# Side-Chain Preferences of a Minibinder Against a Bacterial Enamine/Imine Deaminase

A leucine near the end of a helix stood out at the binding site on this bacterial enamine/imine deaminase. Two alanines lay beside it, with charged side chains and a glycine-rich loop close by. The binder, 66 residues long, met this surface with its second and third helices. All structures and binding effects described here came from calculation rather than experiment.

Target sequence: MAKKKQVIGGPLEIGGRVLSLSRAIRVGDFVYLTGQIPIKDGAPMTTGTVEEQTRAVLDDITATLALADCTRDDVIKAMVWLRDRSDFPGFNAVYGEYFPVEPPTRSAVVSDLLVDARVEVEVVAYRPLDDA

Starting binder sequence: GEDDAEDEARLMRLFERAKEENSHLARPMQDALSLARKEGVSKRRALRRVLKAFADDMPFLRRALQ

Predicted starting complex, target first:
Amino acid sequence: MAKKKQVIGGPLEIGGRVLSLSRAIRVGDFVYLTGQIPIKDGAPMTTGTVEEQTRAVLDDITATLALADCTRDDVIKAMVWLRDRSDFPGFNAVYGEYFPVEPPTRSAVVSDLLVDARVEVEVVAYRPLDDA
Amino acid sequence: GEDDAEDEARLMRLFERAKEENSHLARPMQDALSLARKEGVSKRRALRRVLKAFADDMPFLRRALQ
């Protein structure tokens, strides 16, 4: 009997600390990913342009999608937190490179973050399993 | 089977090429492979998932994974 939720990728670890959150959880045809901050060398990126940080975020999201047997084409919703309004054009240019065709629905807001980074992104994917 | 072993070897060669040609993706790709394997996904399936997820970033993968 299948579980109601399936944890994918285990708990997130940053800077040698295991956090009380899962990388992703599948419930039926939907996969919910953790909010992703930019990571370099196992630690939060506290420097670099919003473009560099957005690439790091979206590359890690792509890797987490792979764990769930999903691709970026399966993403149906993105939530974006930007620390500074002025970073939106740079963020948006890179984001468009990653979601060029049938992009997901999106909410983007200005907000402070719990780490000293410029951007955080959270996505939900939809991948029906009935064809397998 | 032997067909699965041949497919795995091919996917491994594609994986190594992808990392070599796109060094900035090497760490996220390797992490995804390692985590999938730790969760019991076969090496062949884990390689296929990772390569498929990053194929839009690499034209040669798009062709190879048809």

Each round altered the baseline, meaning the best design so far. Replaced residues belong to the binder, and the partners they touch belong to the target.

## 1. P28F and R49I

Pro28 rested against the target's Asp59, while Arg49 lay on Asp69 and hydrogen-bonded to the backbone of Leu67. With P28F and R49I, the design was predicted to bind much worse. No reliable complex emerged. Phenylalanine may have been too large, and isoleucine offered nothing polar to an acidic neighbour, but their effects could not be separated.

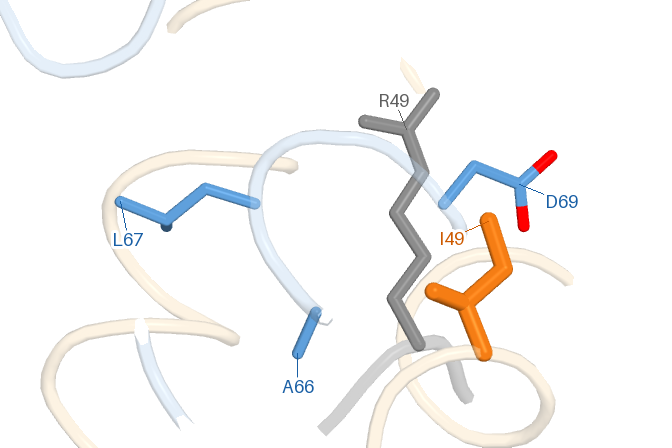
R49I near Ala66, Leu67 and Asp69, with the old side chain gray, the new one orange and target residues blue. Here and below, any dashes link polar atoms that lie close in one sampled model; the text goes by what most predictions agree on, which may be fewer bonds.

## 2. L35I and K38R

L35I altered a leucine that touched the target's Arg23 and Leu67, and K38R a lysine with no lasting partner. This variant was expected to be a stronger binder and became the baseline. Ile35 kept the old contacts and also reached Gly9, although the binder's Arg49 lost its backbone hydrogen bond. Arg38 had no steady partner either, so a better hydrophobic fit at position 35 was the likelier, though unproven, explanation.

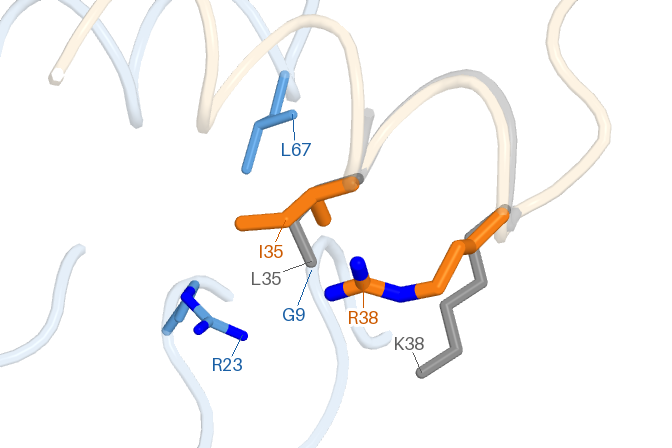
L35I and K38R, shown with the target's Gly9, Arg23 and Leu67.

## 3. A32I and A53M

Ala32 and Ala53 sat against the target's Ala63 and Ala66, respectively. After A32I and A53M, predicted binding was far worse, and the binder could not be placed with confidence. Alanines facing each other let helices approach closely, so either larger side chain might have forced them apart.

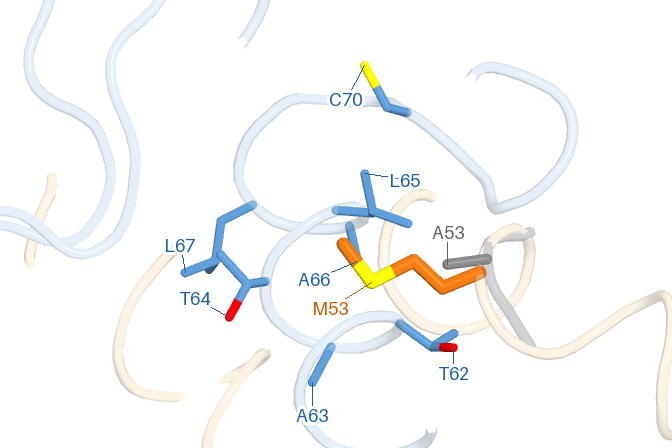
A53M overlaid on the baseline pose, near the target's Thr62, Ala63 and Ala66.

## 4. L25K, I35V, E39R and R49Q

L25K changed a contact with Asp59, and I35V shortened the side chain touching Gly9, Arg23 and Leu67. E39R removed a glutamate hydrogen-bonded to the backbone of Gly9 and Gly10, while R49Q removed an arginine now salt-bridged to Asp69. A much weaker binder was expected.

Lys25 gained a salt bridge with Asp59 and a hydrogen bond to Tyr98, and Gln49 bonded to the Ala66 backbone. However, Val35 no longer reached Arg23, Arg39 merely leaned on Ile8 and Gly9, and the binder's positions 49 and 52 lost their ionic pairing with Asp69. The losses apparently outweighed the gains.

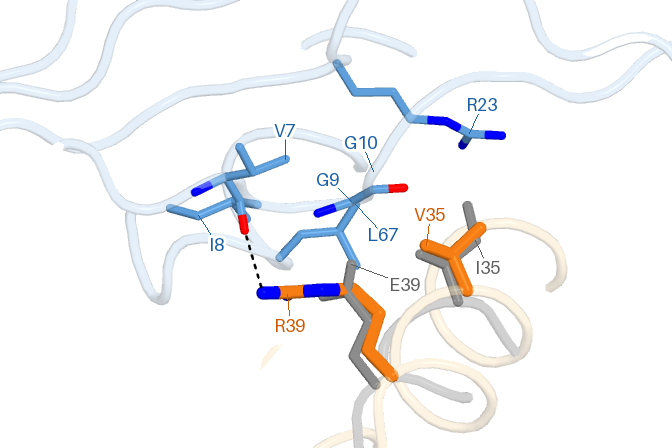
E39R and I35V beside the target's Ile8, Gly9, Arg23 and Leu67.

## 5. I35A, E39Q, F54Y and D56Q

I35A and E39Q altered the residues facing the glycine loop. F54Y modified a ring lying on Thr62 and Ala63, and D56Q neutralized a charge near Asp73. The combination was predicted to bind far worse and gave no trustworthy pose. Reduced hydrophobic coverage at position 35 was one possible cause.

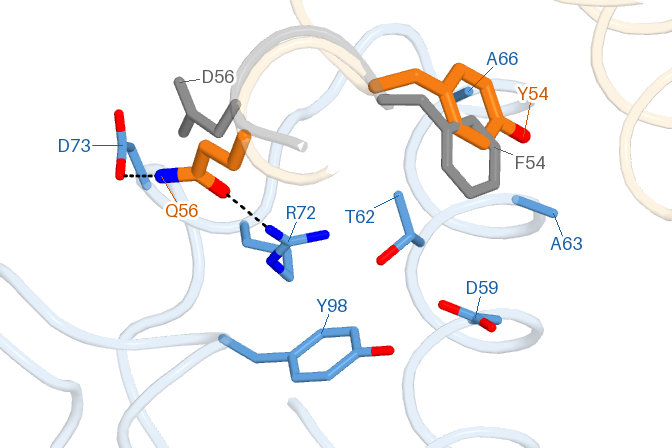
F54Y and D56Q near the target's Thr62, Ala63, Arg72 and Asp73.

## 6. S23P, H24R, V50I and M58A

His24 grazed the target's Asp59 and Val50 grazed Ala66, whereas Ser23 and Met58 had no steady partners. With S23P, H24R, V50I and M58A, the design was predicted to bind better, and all four were carried into the baseline.

Arg24 formed a salt bridge with Asp59 and lay against Arg55, despite their shared charge. Arginines can stack through their flat guanidinium groups, particularly with a carboxylate nearby. Contacts at the other positions were unchanged, making Arg24 a plausible contributor, although it was not tested alone.

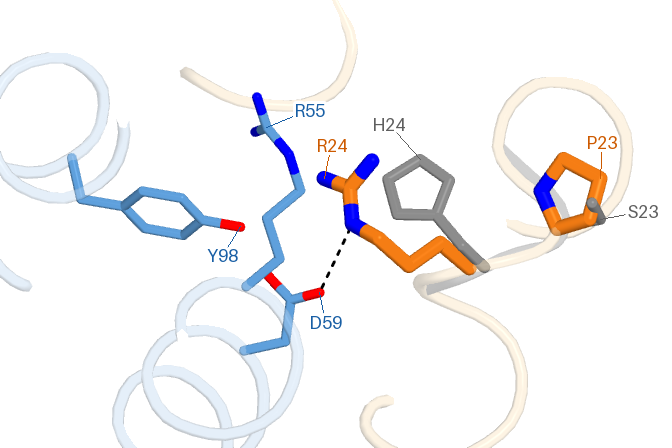
H24R and S23P, shown with the target's Arg55, Asp59 and Tyr98.

## 7. R24H, E39Q, F54Y and D57E

R24H withdrew the arginine paired with Asp59, and E39Q neutralized the glutamate at the glycine loop. F54Y changed the ring on Thr62 and Ala63, while D57E lengthened the acid paired with Arg72. The result was expected to be a far weaker binder.

His24 only brushed Asp59, and Gln39 touched Gly9 without hydrogen bonding. Tyr54 added hydrogen bonds to the backbone of Asp59 and Ala63, and the binder's Asp56 paired with Arg72. Glu57 kept its salt bridge but approached Asp59. That repulsion and the lost pairing at position 24 may both have mattered.

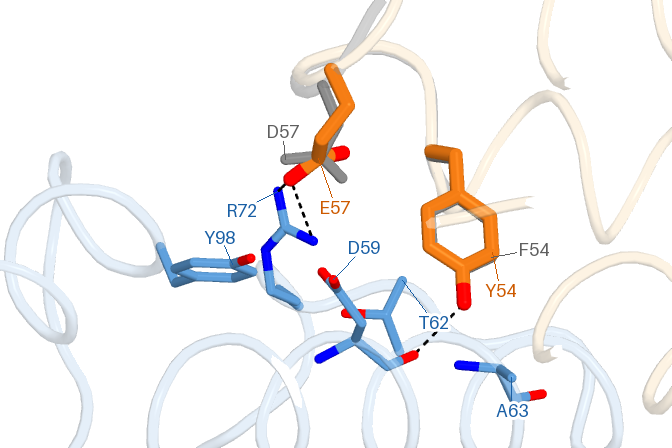
F54Y and D57E near the target's Asp59, Thr62, Ala63 and Arg72.

## 8. R24Y, E39N, K52N and D56E

R24Y and E39N changed the partners of Asp59 and the glycine loop. K52N replaced a lysine that bridged to Asp69 and lay on Thr71, near Arg127, while D56E extended an acid that skimmed Arg72. Binding was predicted to be much worse. Tyr24 and Asn52 made only faint contacts, Asn39 lacked the backbone hydrogen bonds, and Glu56 neared the like-charged Asp73. Poorer charge complementarity was a reasonable inference.

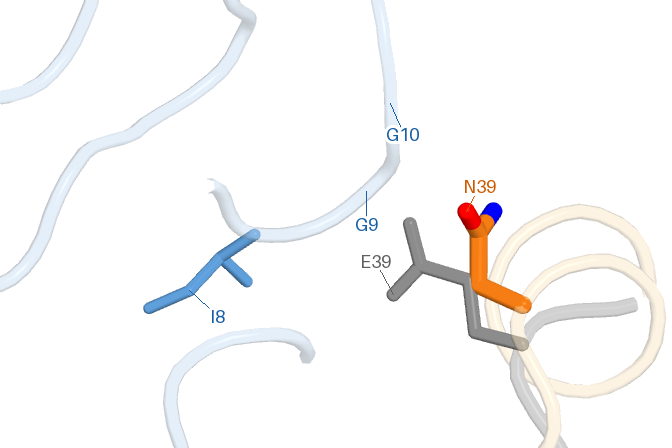
E39N beside the target's Ile8, Gly9 and Gly10.

## 9. D7E and A36L

D7E affected a first-helix residue with no steady target contact, and A36L an alanine just within reach of Leu67. The variant was predicted to bind about as well as the baseline, which was retained. Leu36 settled against Leu67, but the binder's Arg49 lost its salt bridge with Asp69, perhaps cancelling any benefit.

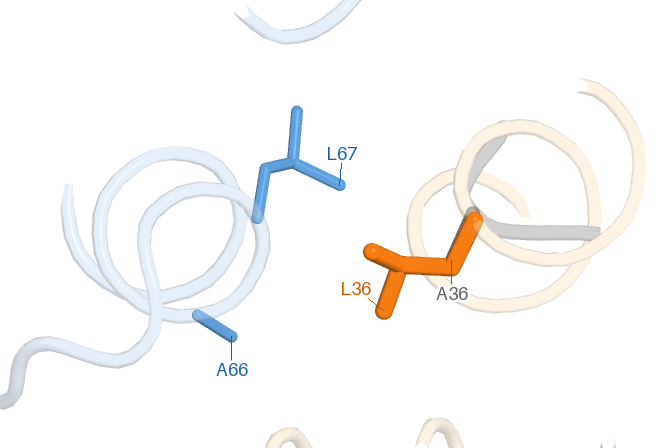
A36L next to the target's Ala66 and Leu67.

## 10. E39W and D57P

Glu39 bonded to the Gly9 and Gly10 backbone, and Asp57 paired with Arg72. Introducing E39W and D57P produced what was expected to be a much weaker binder. Trp39 spread across Gly9, Gly10 and Pro11 and still bonded to Gly9, whereas Pro57 scarcely met Arg72. The binder's Arg38 and Asp56 gained salt bridges with Glu13 and Arg72, respectively. The contacts did not readily explain so large a decline, though proline may have distorted the third helix.

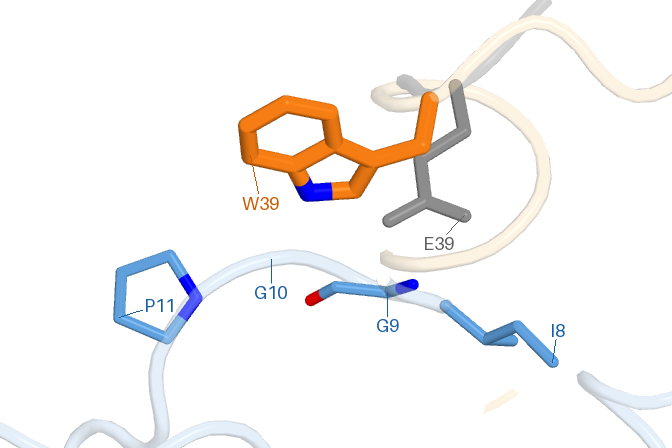
E39W along the target's loop from Ile8 to Pro11.

## 11. P28S, I50Y, A53F and D56W

P28S altered a contact with Asp59. I50Y, A53F and D56W put aromatic rings where side chains had brushed Ala66, rested on Ala66 and skimmed Arg72, respectively. The design was predicted to bind far worse, with no dependable placement on the target. The rings may have overcrowded the face of the third helix.

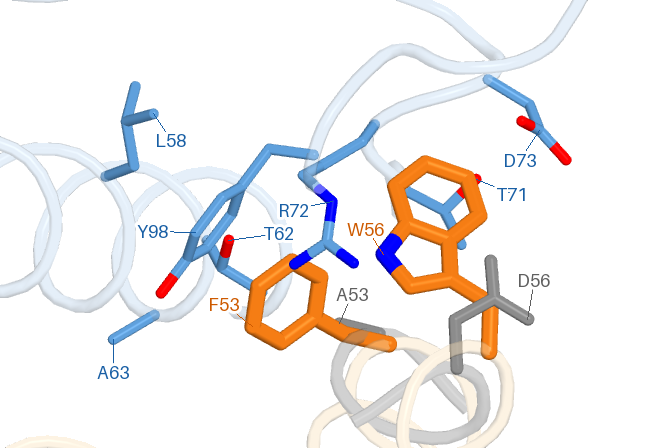
A53F and D56W overlaid on the baseline pose, near the target's Thr62, Thr71 and Arg72.

## 12. P28H, R49N, A53M and F54T

P28H and R49N changed the residues against Asp59 and Asp69, while A53M and F54T changed those covering Ala66, Thr62 and Ala63. Expected binding became much weaker, and the pose was unresolved. Enlarging position 53 while shrinking position 54 could have spoiled the fit between the helices.

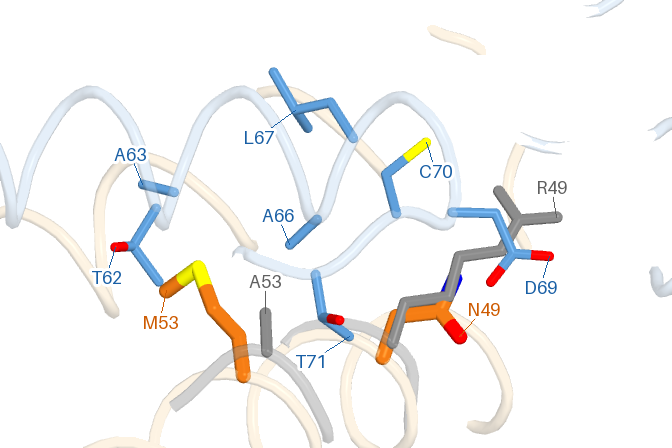
A53M and R49N overlaid on the baseline pose, near the target's Ala66, Leu67 and Asp69.

## 13. A32V, E39D, R49E and D57T

A32V enlarged the residue facing Ala63, and E39D shortened the acid at the glycine loop. R49E and D57T replaced the ionic partners of Asp69 and Arg72. This set was predicted to bind much worse and yielded no convincing complex. Glu49 would presumably have repelled Asp69, and neutral Thr57 could not have sustained a salt bridge.

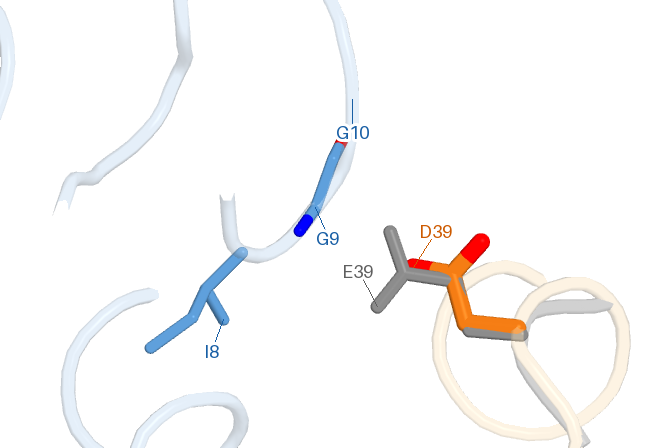
E39D overlaid on the baseline pose, beside the target's Ile8, Gly9 and Gly10.

## 14. A36L and P59D

A36L again enlarged the alanine that grazed Leu67, now alongside P59D, at a fourth-helix proline with no stable partner. Predicted binding was essentially unchanged, and neither replacement was kept. Leu36 met Leu67, but the binder's Ala32 lost contact with Ala63, suggesting that packing had shifted rather than grown.

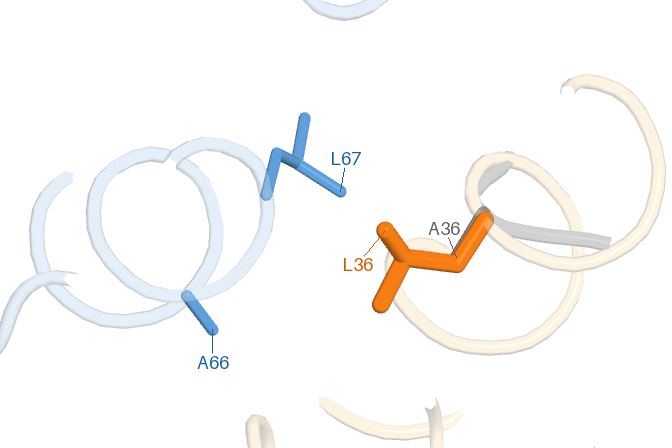
A36L shown with the target's Ala66 and Leu67.

## 15. R27F, P28L, F54R and D57N

Arg27 paired with Asp60 and hydrogen-bonded to the backbone of the target's Ile39. R27F was combined with P28L at Asp59, F54R at Thr62 and Ala63, and D57N at Arg72. The variant was expected to be a far weaker binder, and no reliable pose was found. Removing complementary charges while putting a charge on a largely nonpolar patch offered a likely explanation.

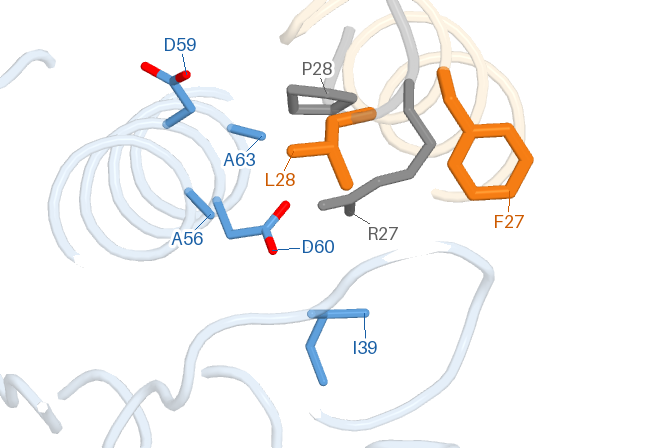
P28L and R27F overlaid on the baseline pose, near the target's Ile39, Asp59 and Asp60.

## 16. R27Y, P28F, R49S and A53V

R27Y and R49S removed the arginines paired with Asp60 and Asp69, while P28F and A53V enlarged the residues against Asp59 and Ala66. Much worse binding was predicted, and the binder's position remained uncertain. Crowding, lost charge pairing or both could have been responsible.

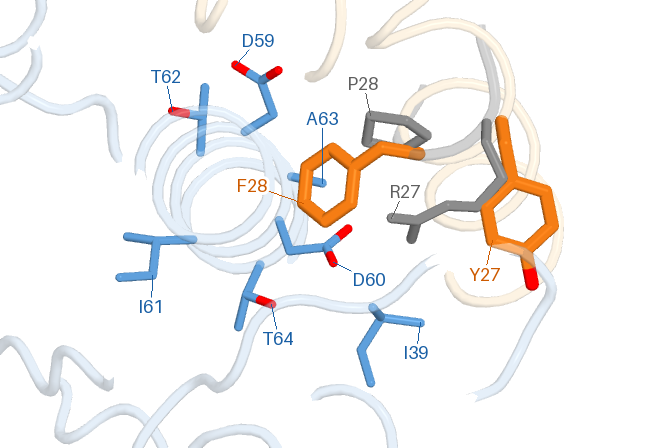
P28F and R27Y overlaid on the baseline pose, near the target's Ile39, Asp59, Asp60 and Ala63.

## 17. A36L and E39D

A36L, at the light contact with Leu67, was paired with E39D, at the glutamate bonded to Gly9 and Gly10. The design was expected to be neither a stronger nor a weaker binder, so the baseline stood.

Leu36 lay against Leu67, and Asp39 only grazed Gly9. The binder's Arg38 bonded to the Gly9 backbone, while its Arg49 exchanged the Asp69 salt bridge for a hydrogen bond to the Leu67 backbone. The hydrogen bonds of Glu39 thus seemed dispensable, at least when neighbours could compensate.

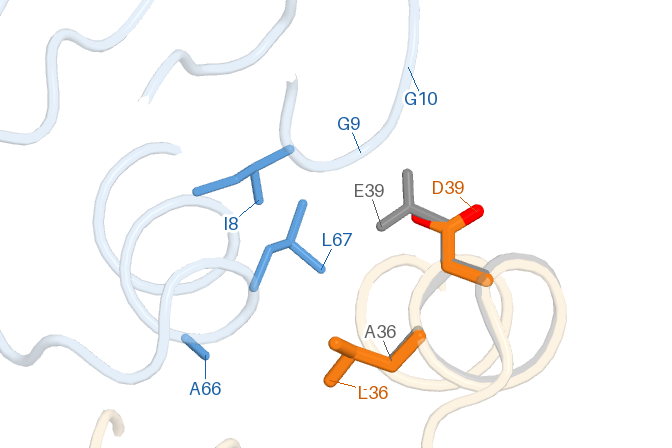
E39D and A36L near the target's Gly9, Gly10 and Leu67.

## 18. I35T, E39D, A53G and D56E

I35T made the side chain against Gly9, Arg23 and Leu67 polar, and E39D shortened the acid at the loop. A53G removed the methyl group on Ala66, while D56E lengthened the acid skimming Arg72. Together they were predicted to bind worse.

Thr35 still touched Gly9 and Leu67 and now hydrogen-bonded to Arg23, and Asp39 bonded to the Gly9 backbone. Glu56 paired with Arg72 but approached Asp73, while Gly53 made only glancing contacts. The new polar interactions probably did not repay the lost nonpolar packing.

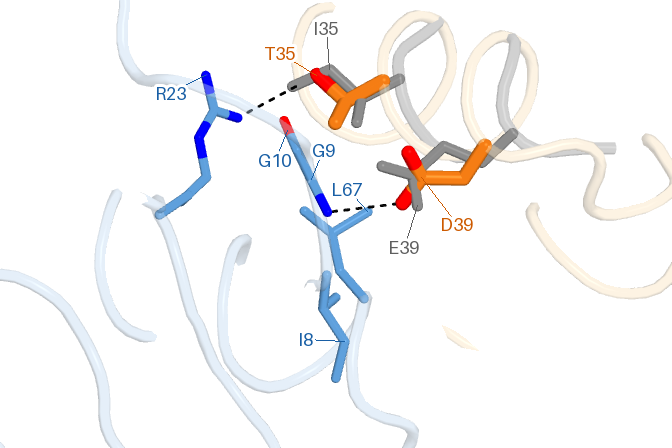
I35T and E39D beside the target's Gly9, Gly10, Arg23 and Leu67.

## 19. R27Y, I35T, R49Y and D57E

R27Y and R49Y replaced the partners of Asp60 and Asp69, I35T altered the contact with Gly9, Arg23 and Leu67, and D57E extended the partner of Arg72. A much weaker binder was expected, with no credible pose. Tyrosine could not supply the positive charge of either arginine, which may have contributed.

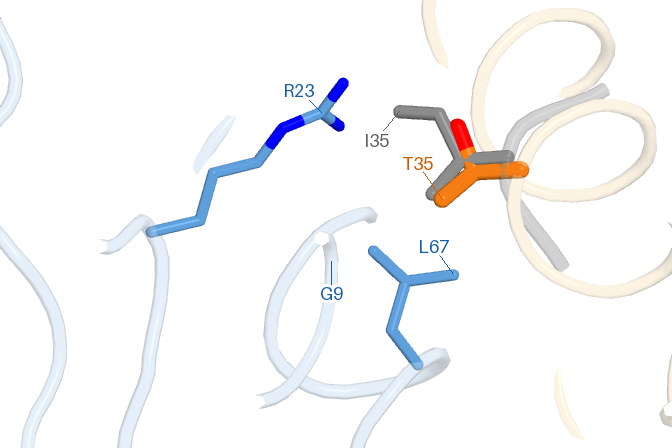
I35T overlaid on the baseline pose, near the target's Gly9, Arg23 and Leu67.

## The resulting design and what the target favored

The best design was the baseline from round 6, carrying S23P, H24R, L35I, K38R, V50I and M58A. It was predicted to bind far better than the starting design, with a confidently modelled interface.

Final binder sequence: GEDDAEDEARLMRLFERAKEENPRLARPMQDALSIARREGVSKRRALRRILKAFADDAPFLRRALQ

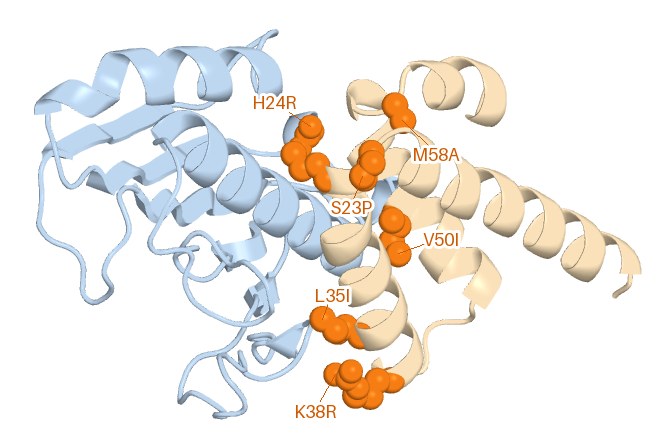
The final complex, with the target pale blue, the binder pale orange and side chains that differ from the start as orange spheres.

Because replacements always came in groups, preferences at single positions remained inferences. At the centre, the predictions favored close nonpolar packing: binder Pro28 against the target's Asp59, Ala32 against Ala63, Ala53 against Ala66, Phe54 over Thr62 and Ala63, and Ile35 among Gly9, Arg23 and Leu67. Leucine at position 36 was tolerated without predicted gain.

Around this core, they favored complementary charges: binder Arg24 at the target's Asp59, Arg27 at Asp60, Arg49 and Lys52 at Asp69, and Asp57 at Arg72. An acid suited binder position 39, beside the glycine loop, although its hydrogen bonds, like the Arg49 salt bridge, could be traded for other contacts.

The predictions argued against added bulk at binder positions 28, 32 and 53, smaller or polar side chains at 35, substitutes for Phe54, and removal of the surrounding charges, even where new contacts formed in exchange.